Side-chain replacements in a nanobody against an Ammoniphilus (2Fe-2S)-binding protein

A histidine in a loop of the target marked the site studied here, alongside two threonines and a short helix bearing a leucine and a glutamate. The target was a (2Fe-2S)-binding protein from an unclassified Ammoniphilus, possibly a single domain of it, and the binder was a 121-residue nanobody. All structures and effects on binding described here were predicted by computation, and none was measured.

Target sequence: MKKKSLSVGSLKPGSKVKSPVPSPTNISIPKQPEQMDQSIRISQGQSHFSITPVKHTTLLSAALEQKQSVEYKCMKGTCGKCTVKVLDGQSLLSAPNQQENKKLDGALSQGYRLACQAVIS

Starting nanobody: EVQLVESGGGLVQPGGSLRLSCAASGSIDDILRKAWYRQAPGKGRELVAGILDNGYTYYADSVKGRFTISRDNAKNTLYLQMNSLRPEDTAVYYCAFRSYDPETGEFIDYWGQGTLVTVSS

Predicted structure:
């Protein structure tokens, strides 16, 4: 009289799915990078990272998904811990938003961005 | 336990409008992105629209200018305003939330059960 509970990770839609099960549009690559040979190069302190562009994600989210250890804290654009200097690929990033203008001010003109706010578009 | 519940689907004539809602029950911390996906009969699930935590929005080309994603963070509710509906918009629409757990380094996806939208004369 056993139910086949093992065949379903959740019996109810909307239940939490803790596994990194790909989204339903997880057709192998949810969004193709703009170009296969492009990357966004950034520095943070003495660390350098090369991030494959993933459209419609923040630079930080793409970095974390690609196991790049970019430092961060709040992810809200207020603490400044995710500040990075963009060395290459700035044209792939959204214009600075209000949080970035407020937090970075003049550093924006020197190529700095908040990784938690800059969107790969 | 977290559940996403969509509502607002139905039958509508071409050129009509519908507004979908997705209410989250329970507590979800550190939401990075909220999105709508749809799945037409015989096809794979595809992205319709998304909104990032910082308010950045994006849309599939097929719905740009007709659909508007929005949210109410106080109510933990996601919306999709669908205008100028076409027969090819007929699909089951799903809302999906994505979060990040910094302690485990895991991305977590939450899905609703879906709501049917039929656009037909």

Residues were numbered sequentially along each chain, without an antibody numbering scheme. In the starting model, the nanobody's CDR2 loop set Leu52, Tyr56 and Tyr58 against target His56, Thr57 and Val119, while its Asp53 paired with target Lys76. CDR3 addressed the target's helical Leu64 and Glu65 through Arg98, Tyr100 and Phe107, and Leu32 of CDR1 rested on target Met75. Each variant was made from, and compared with, the best design so far, called the parent.

Y56F/F107P/I108T ranked far worse than the starting design and gave no reliable pose. In the parent, Tyr56 had hydrogen-bonded to target His56 and lain against Val119, Phe107 had covered target Leu64 and Glu65, and Ile108 had met target Lys18. Losing a hydroxyl in CDR2 and nonpolar surface in CDR3 could have disturbed several parts of the interface at once.

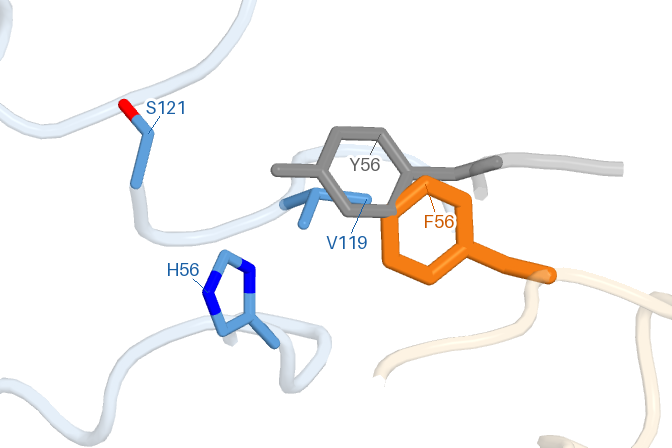
Y56F beside target His56, Val119 and Ser121, with the old side chain gray, the new one orange and target residues blue. Only one of the repeated predictions is pictured each time, with dashes for its possible hydrogen bonds; only those that persist from model to model count as bonds in the text.

With L52V/Y110L, the design ranked worse. Leu52 in CDR2 had packed against target Thr57 and Val119, whereas the shorter valine only grazed the target. Leu110 in CDR3 gave up the tyrosine's faint contact with target Lys16. The nanobody shifted and lost the bond from its Tyr56 to target His56, suggesting that leucine's reach had helped to seat CDR2.

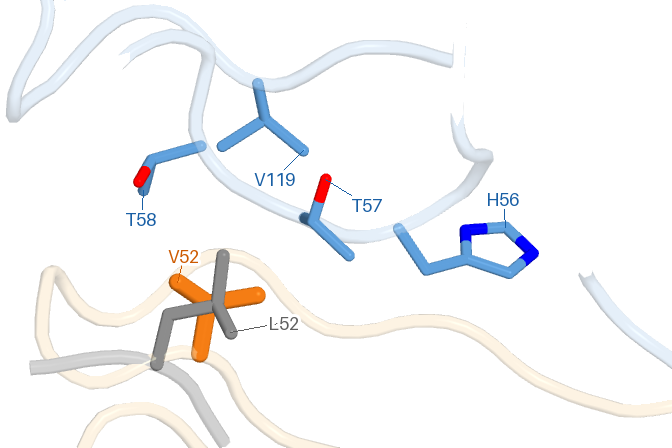
L52V among target His56, Thr57, Thr58 and Val119.

L52S/Y58T/F107W ranked far worse, and no dependable complex was modelled. Small polar side chains replaced the CDR2 residues that had covered target Thr57, Val119 and His56, while a larger ring took the CDR3 position over target Leu64 and Glu65. The effects could not be separated.

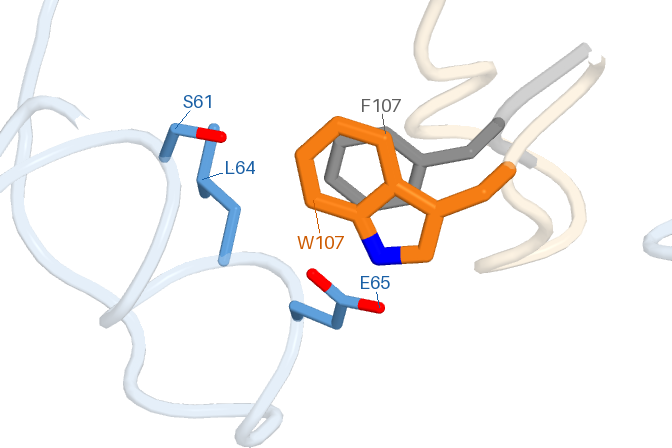
F107W near target Ser61, Leu64 and Glu65, with the variant laid onto the parent's pose.

The variant L32F/R98S/Y100F also ranked far worse and had no trustworthy pose. Serine could not reproduce the salt bridge from nanobody Arg98 to target Glu65. The other replacements enlarged the CDR1 residue on target Met75 and removed the hydroxyl from the CDR3 ring on target Leu64, so the lost charge was only one possible cause.

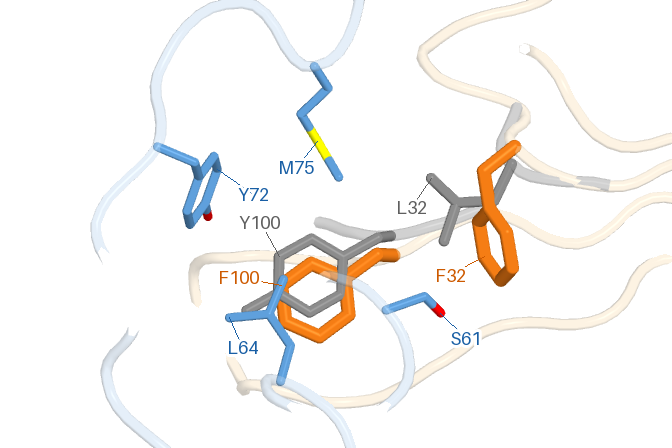
Y100F and L32F near target Ser61, Leu64, Tyr72 and Met75, with the variant laid onto the parent's pose.

R98W/P102V/D109P, all in CDR3, ranked worse. Trp98 found no lasting partner in place of the salt bridge to target Glu65, and Val102 and Pro109 only brushed the target, as their predecessors had. Nanobody Tyr100 reached target Met75 in the shifted pose, but this apparently did not make up for the missing charge pair.

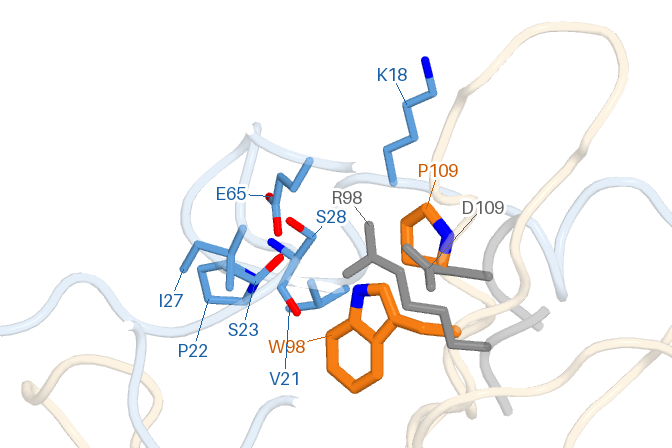
D109P and R98W with target Lys18, Val21, Pro22, Ser23, Ile27, Ser28 and Glu65.

D30N/P102D/G105R ranked better and became the parent. In CDR3, Asp102 packed against target Tyr72, which the proline had hardly reached. Neither position 30 in CDR1 nor position 105 in CDR3 held a steady contact before or after. As the pose moved, target Met75 passed from nanobody Leu32 to Tyr100. Closer contact with the target's tyrosine may have helped, although no replacement was tested alone.

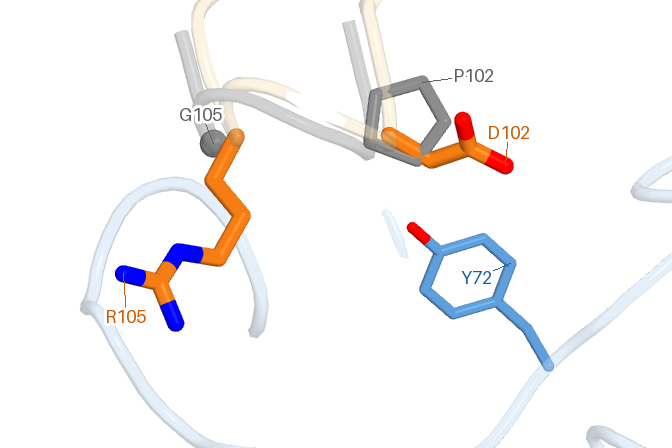
P102D and G105R with target Tyr72.

D53H/D109N ranked better again and was carried forward. In CDR2, Asp53 had formed a salt bridge with target Lys76; the histidine instead lay against target Thr58 and hydrogen-bonded to the backbone of Met75 and Cys116. Asn109, replacing an aspartate with no stable contact in this parent, bonded to the backbone of target Val17. Nanobody Tyr100 left target Met75. The new backbone bonds plausibly outweighed the salt bridge, since exposed charge pairs compete with water and often contribute little.

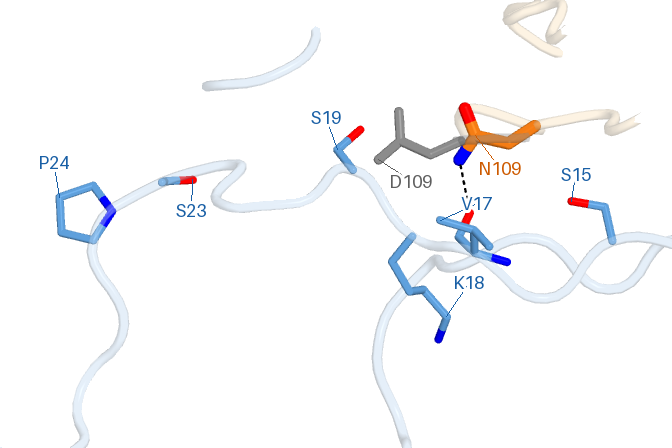
D109N near target Ser15, Val17, Lys18, Ser19, Ser23 and Pro24.

The CDR2 variant L52S/Y56H/Y58V ranked worse. Ser52 lost the leucine's packing on target Thr57 and Val119. The new histidine kept a hydrogen bond to target His56 but no longer reached Ser121, and Val58 still met target His56. Nanobody His53 gained a bond to target Thr58 while losing that to Cys116, and nanobody Asp102 lost a bond to target Tyr72. Thinner packing across CDR2 was a plausible cause.

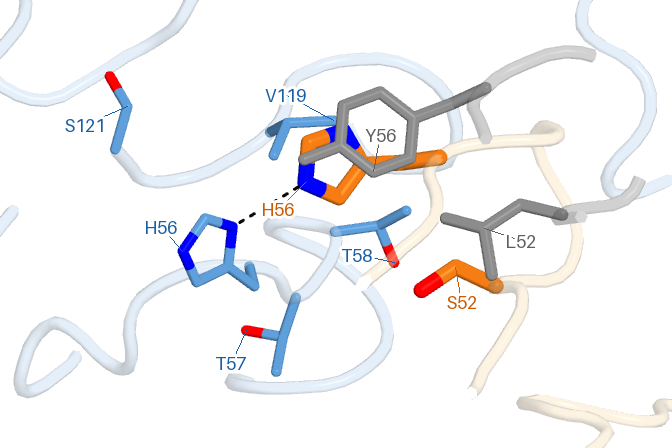
Y56H and L52S among target His56, Thr57, Thr58, Val119 and Ser121.

L32Q/Y58N/Y110L ranked about level with the parent, which was retained. Gln32 hydrogen-bonded to target Ser61, where the leucine had made only glancing contact. Asn58 packed on target His56 as the tyrosine had, and Leu110 lost a marginal contact with target Ser15. An aromatic ring at nanobody position 58 therefore seemed dispensable, at least in this combination.

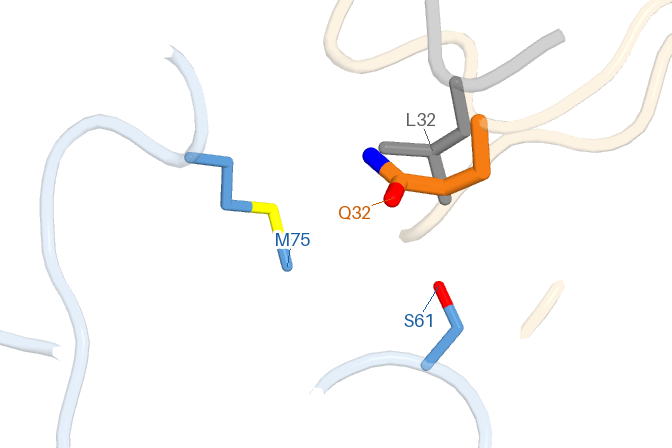
L32Q beside target Ser61 and Met75.

L52G/Y58D ranked far worse and could not be placed on the target with confidence. Glycine removed the side chain that had covered target Thr57 and Val119 and probably made CDR2 more flexible, while aspartate put a charge where the tyrosine had rested on target His56.

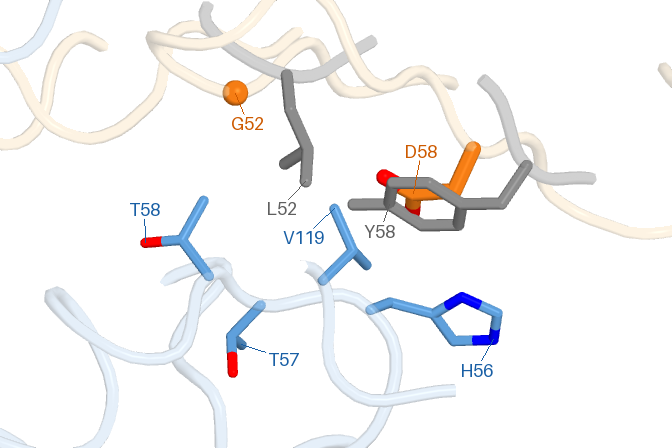
L52G and Y58D with target His56, Thr57, Thr58 and Val119.

For L52S/N109Y the ranking was likewise far worse, with no credible pose. The replacements took away the leucine's packing on target Thr57 and Val119 and put a bulky ring where Asn109 had bonded to the backbone of target Val17. Every variant that shortened nanobody Leu52 had fallen behind its parent, though always with other changes present.

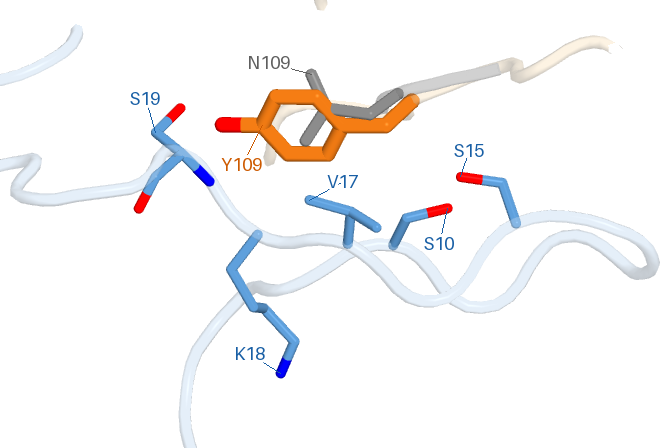
N109Y near target Ser10, Ser15, Val17, Lys18 and Ser19, with the variant laid onto the parent's pose.

E106T/F107V/N109D ranked better and became the parent. Within CDR3, Val107 kept the phenylalanine's contact with target Glu65 but not Leu64, the restored Asp109 gave up the bond to target Val17, and position 106 remained free of steady contacts. These local changes did not explain the gain. It may have come from the accompanying shift, in which nanobody Asn30 bonded to target Tyr72, Leu32 settled on target Ser61 and Leu52 extended onto target Thr58.

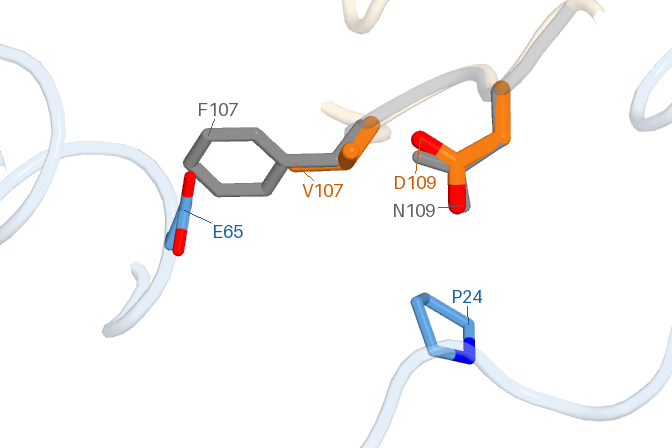
N109D and F107V with target Pro24 and Glu65, with the parent laid onto the new pose.

L32F/Y56F/R98K ranked far worse. Phe32 spread from target Ser61 onto Leu60, Leu64 and Met75, and Lys98 preserved the salt bridge with target Glu65. Phe56 stayed on target Val119 but, lacking a hydroxyl, lost the bond to target His56. That loss may have mattered, as may displacement by the larger CDR1 residue; broader contact did not bring a better ranking.

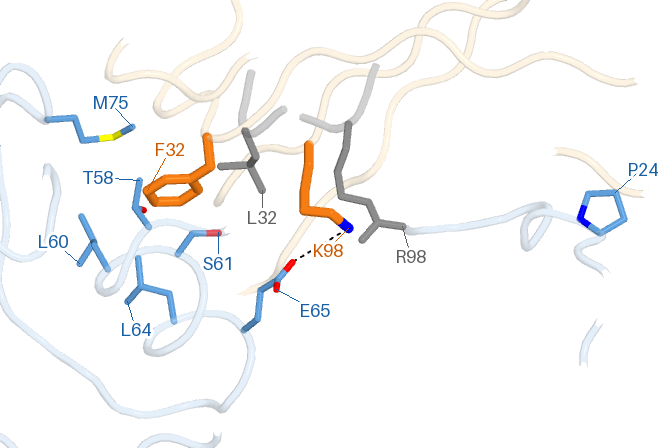
L32F and R98K with target Pro24, Thr58, Leu60, Ser61, Leu64, Glu65 and Met75.

L32W/Y100M/D102K ranked far worse as well. Trp32 reached beyond target Ser61 to Leu60, Leu64, Tyr72 and Met75, and Met100 kept the tyrosine's contact with target Leu64. Lys102 lay along target Tyr72, which the aspartate had only skimmed, and bonded to the backbone of Lys73. However, nanobody Asn30 lost its bond to target Tyr72, and both Leu52 and His53 loosened their hold on target Thr58. The large indole may have pushed the neighboring loops out of place.

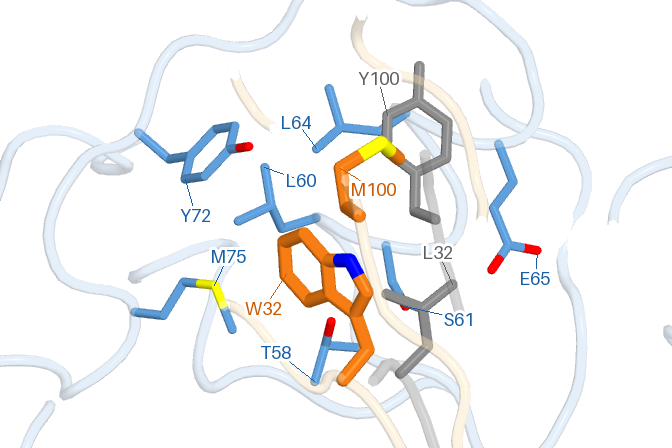
L32W and Y100M with target Thr58, Leu60, Ser61, Leu64, Glu65, Tyr72 and Met75.

The aromatic replacements I31F/L52F/Y58W ranked far worse. Phe31 in CDR1 stayed marginal to target Met75, like the isoleucine, and Trp58 remained on target His56. Phe52 kept the leucine's contacts with target His56, Thr57 and Thr58 but lost Val119, and the shift broke the bond from nanobody Asn30 to target Tyr72. Position 52 thus appeared to depend on shape as well as nonpolar bulk.

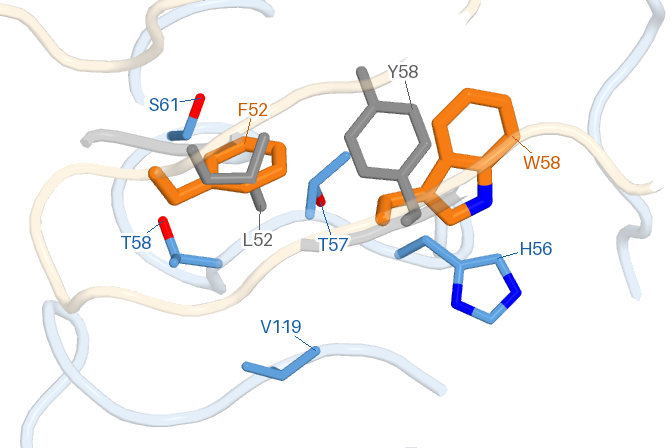
L52F and Y58W among target His56, Thr57, Thr58, Ser61 and Val119.

Y56L/Y58S/E103Q ranked far worse. Leu56 packed on target His56 and Val119 but could not supply the tyrosine's hydrogen bond, and Ser58 lost hold of target His56. Position 103 in CDR3 had no steady partner in either design. The unchanged nanobody Leu52 slipped from target His56, Thr58 and Val119, suggesting that these CDR2 side chains supported one another.

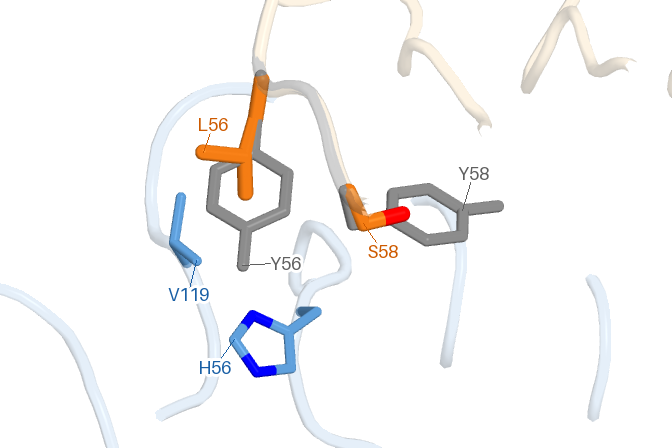
Y56L and Y58S with target His56 and Val119, with the parent laid onto the new pose.

N30L/H53Y/Y56R ranked far worse. Leu30 still packed on target Tyr72 and Met75 but lacked the asparagine's hydrogen bond to Tyr72. Tyr53 reproduced much of the histidine's contact, with its backbone bond going to target Cys116 instead of Met75. Arg56 lost the bond to target His56 and only skirted Ser94 and Val119. The missing polar contacts of nanobody residues 30 and 56 offered the likeliest explanation.

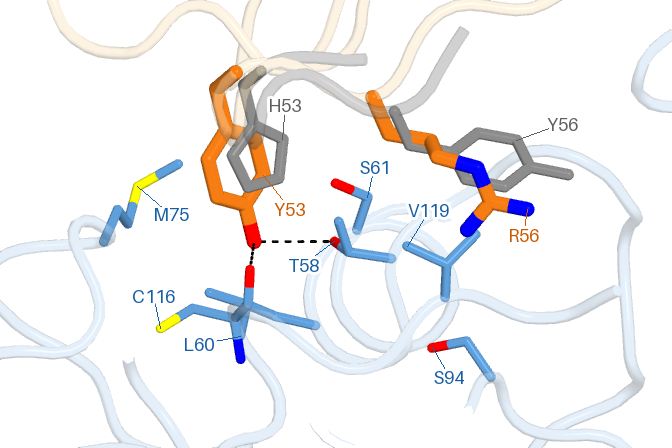
H53Y and Y56R with target Thr58, Leu60, Ser61, Met75, Ser94, Cys116 and Val119.

The best design overall was the E106T/F107V/N109D variant, which differed from the start by D30N/D53H/P102D/G105R/E106T/F107V, position 109 having returned to aspartate. It ranked far better than the starting nanobody, and its interface was predicted with confidence.

Final nanobody: EVQLVESGGGLVQPGGSLRLSCAASGSIDNILRKAWYRQAPGKGRELVAGILHNGYTYYADSVKGRFTISRDNAKNTLYLQMNSLRPEDTAVYYCAFRSYDDETRTVIDYWGQGTLVTVSS

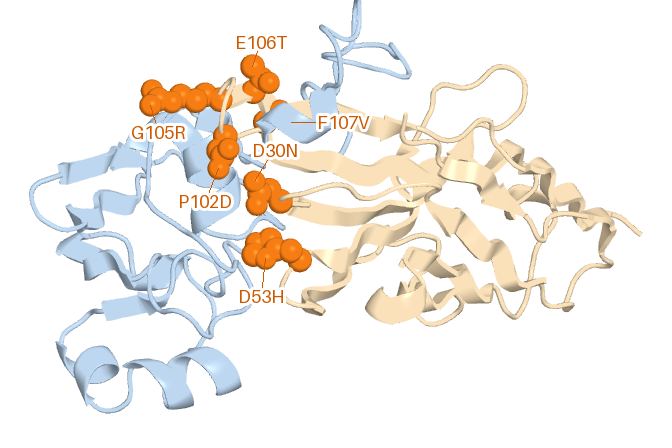
The final complex, with the target pale blue, the nanobody pale orange and side chains that differ from the start as orange spheres.

The predictions favored a closely fitted CDR2 over the target's His56, Thr57, Thr58 and Val119. On the nanobody, this meant leucine at 52 to span those residues and tyrosine at 56 to combine packing with a hydrogen bond to target His56. Histidine at 53 engaged target Thr58 and the Met75 backbone, Asn54 bonded to the backbone of target Gln117, and position 58 accepted tyrosine or, in one combination, asparagine. Around this core, the favored nanobody set Arg98 against target Glu65, Tyr100 on target Leu64, a compact Val107 on target Glu65, Leu32 on target Ser61 and a hydrogen-bonding Asn30 at target Tyr72. Its framework Tyr37 also rested on target Ile27.

The predictions disfavored variants that shrank or enlarged nanobody Leu52, replaced Tyr56, removed the positive charge at 98 or placed a large aromatic ring at 32. Because replacements always came in groups, these preferences remained inferences, but together they pointed to preserving the fit and polar partners of the target's histidine loop before adding bulk elsewhere.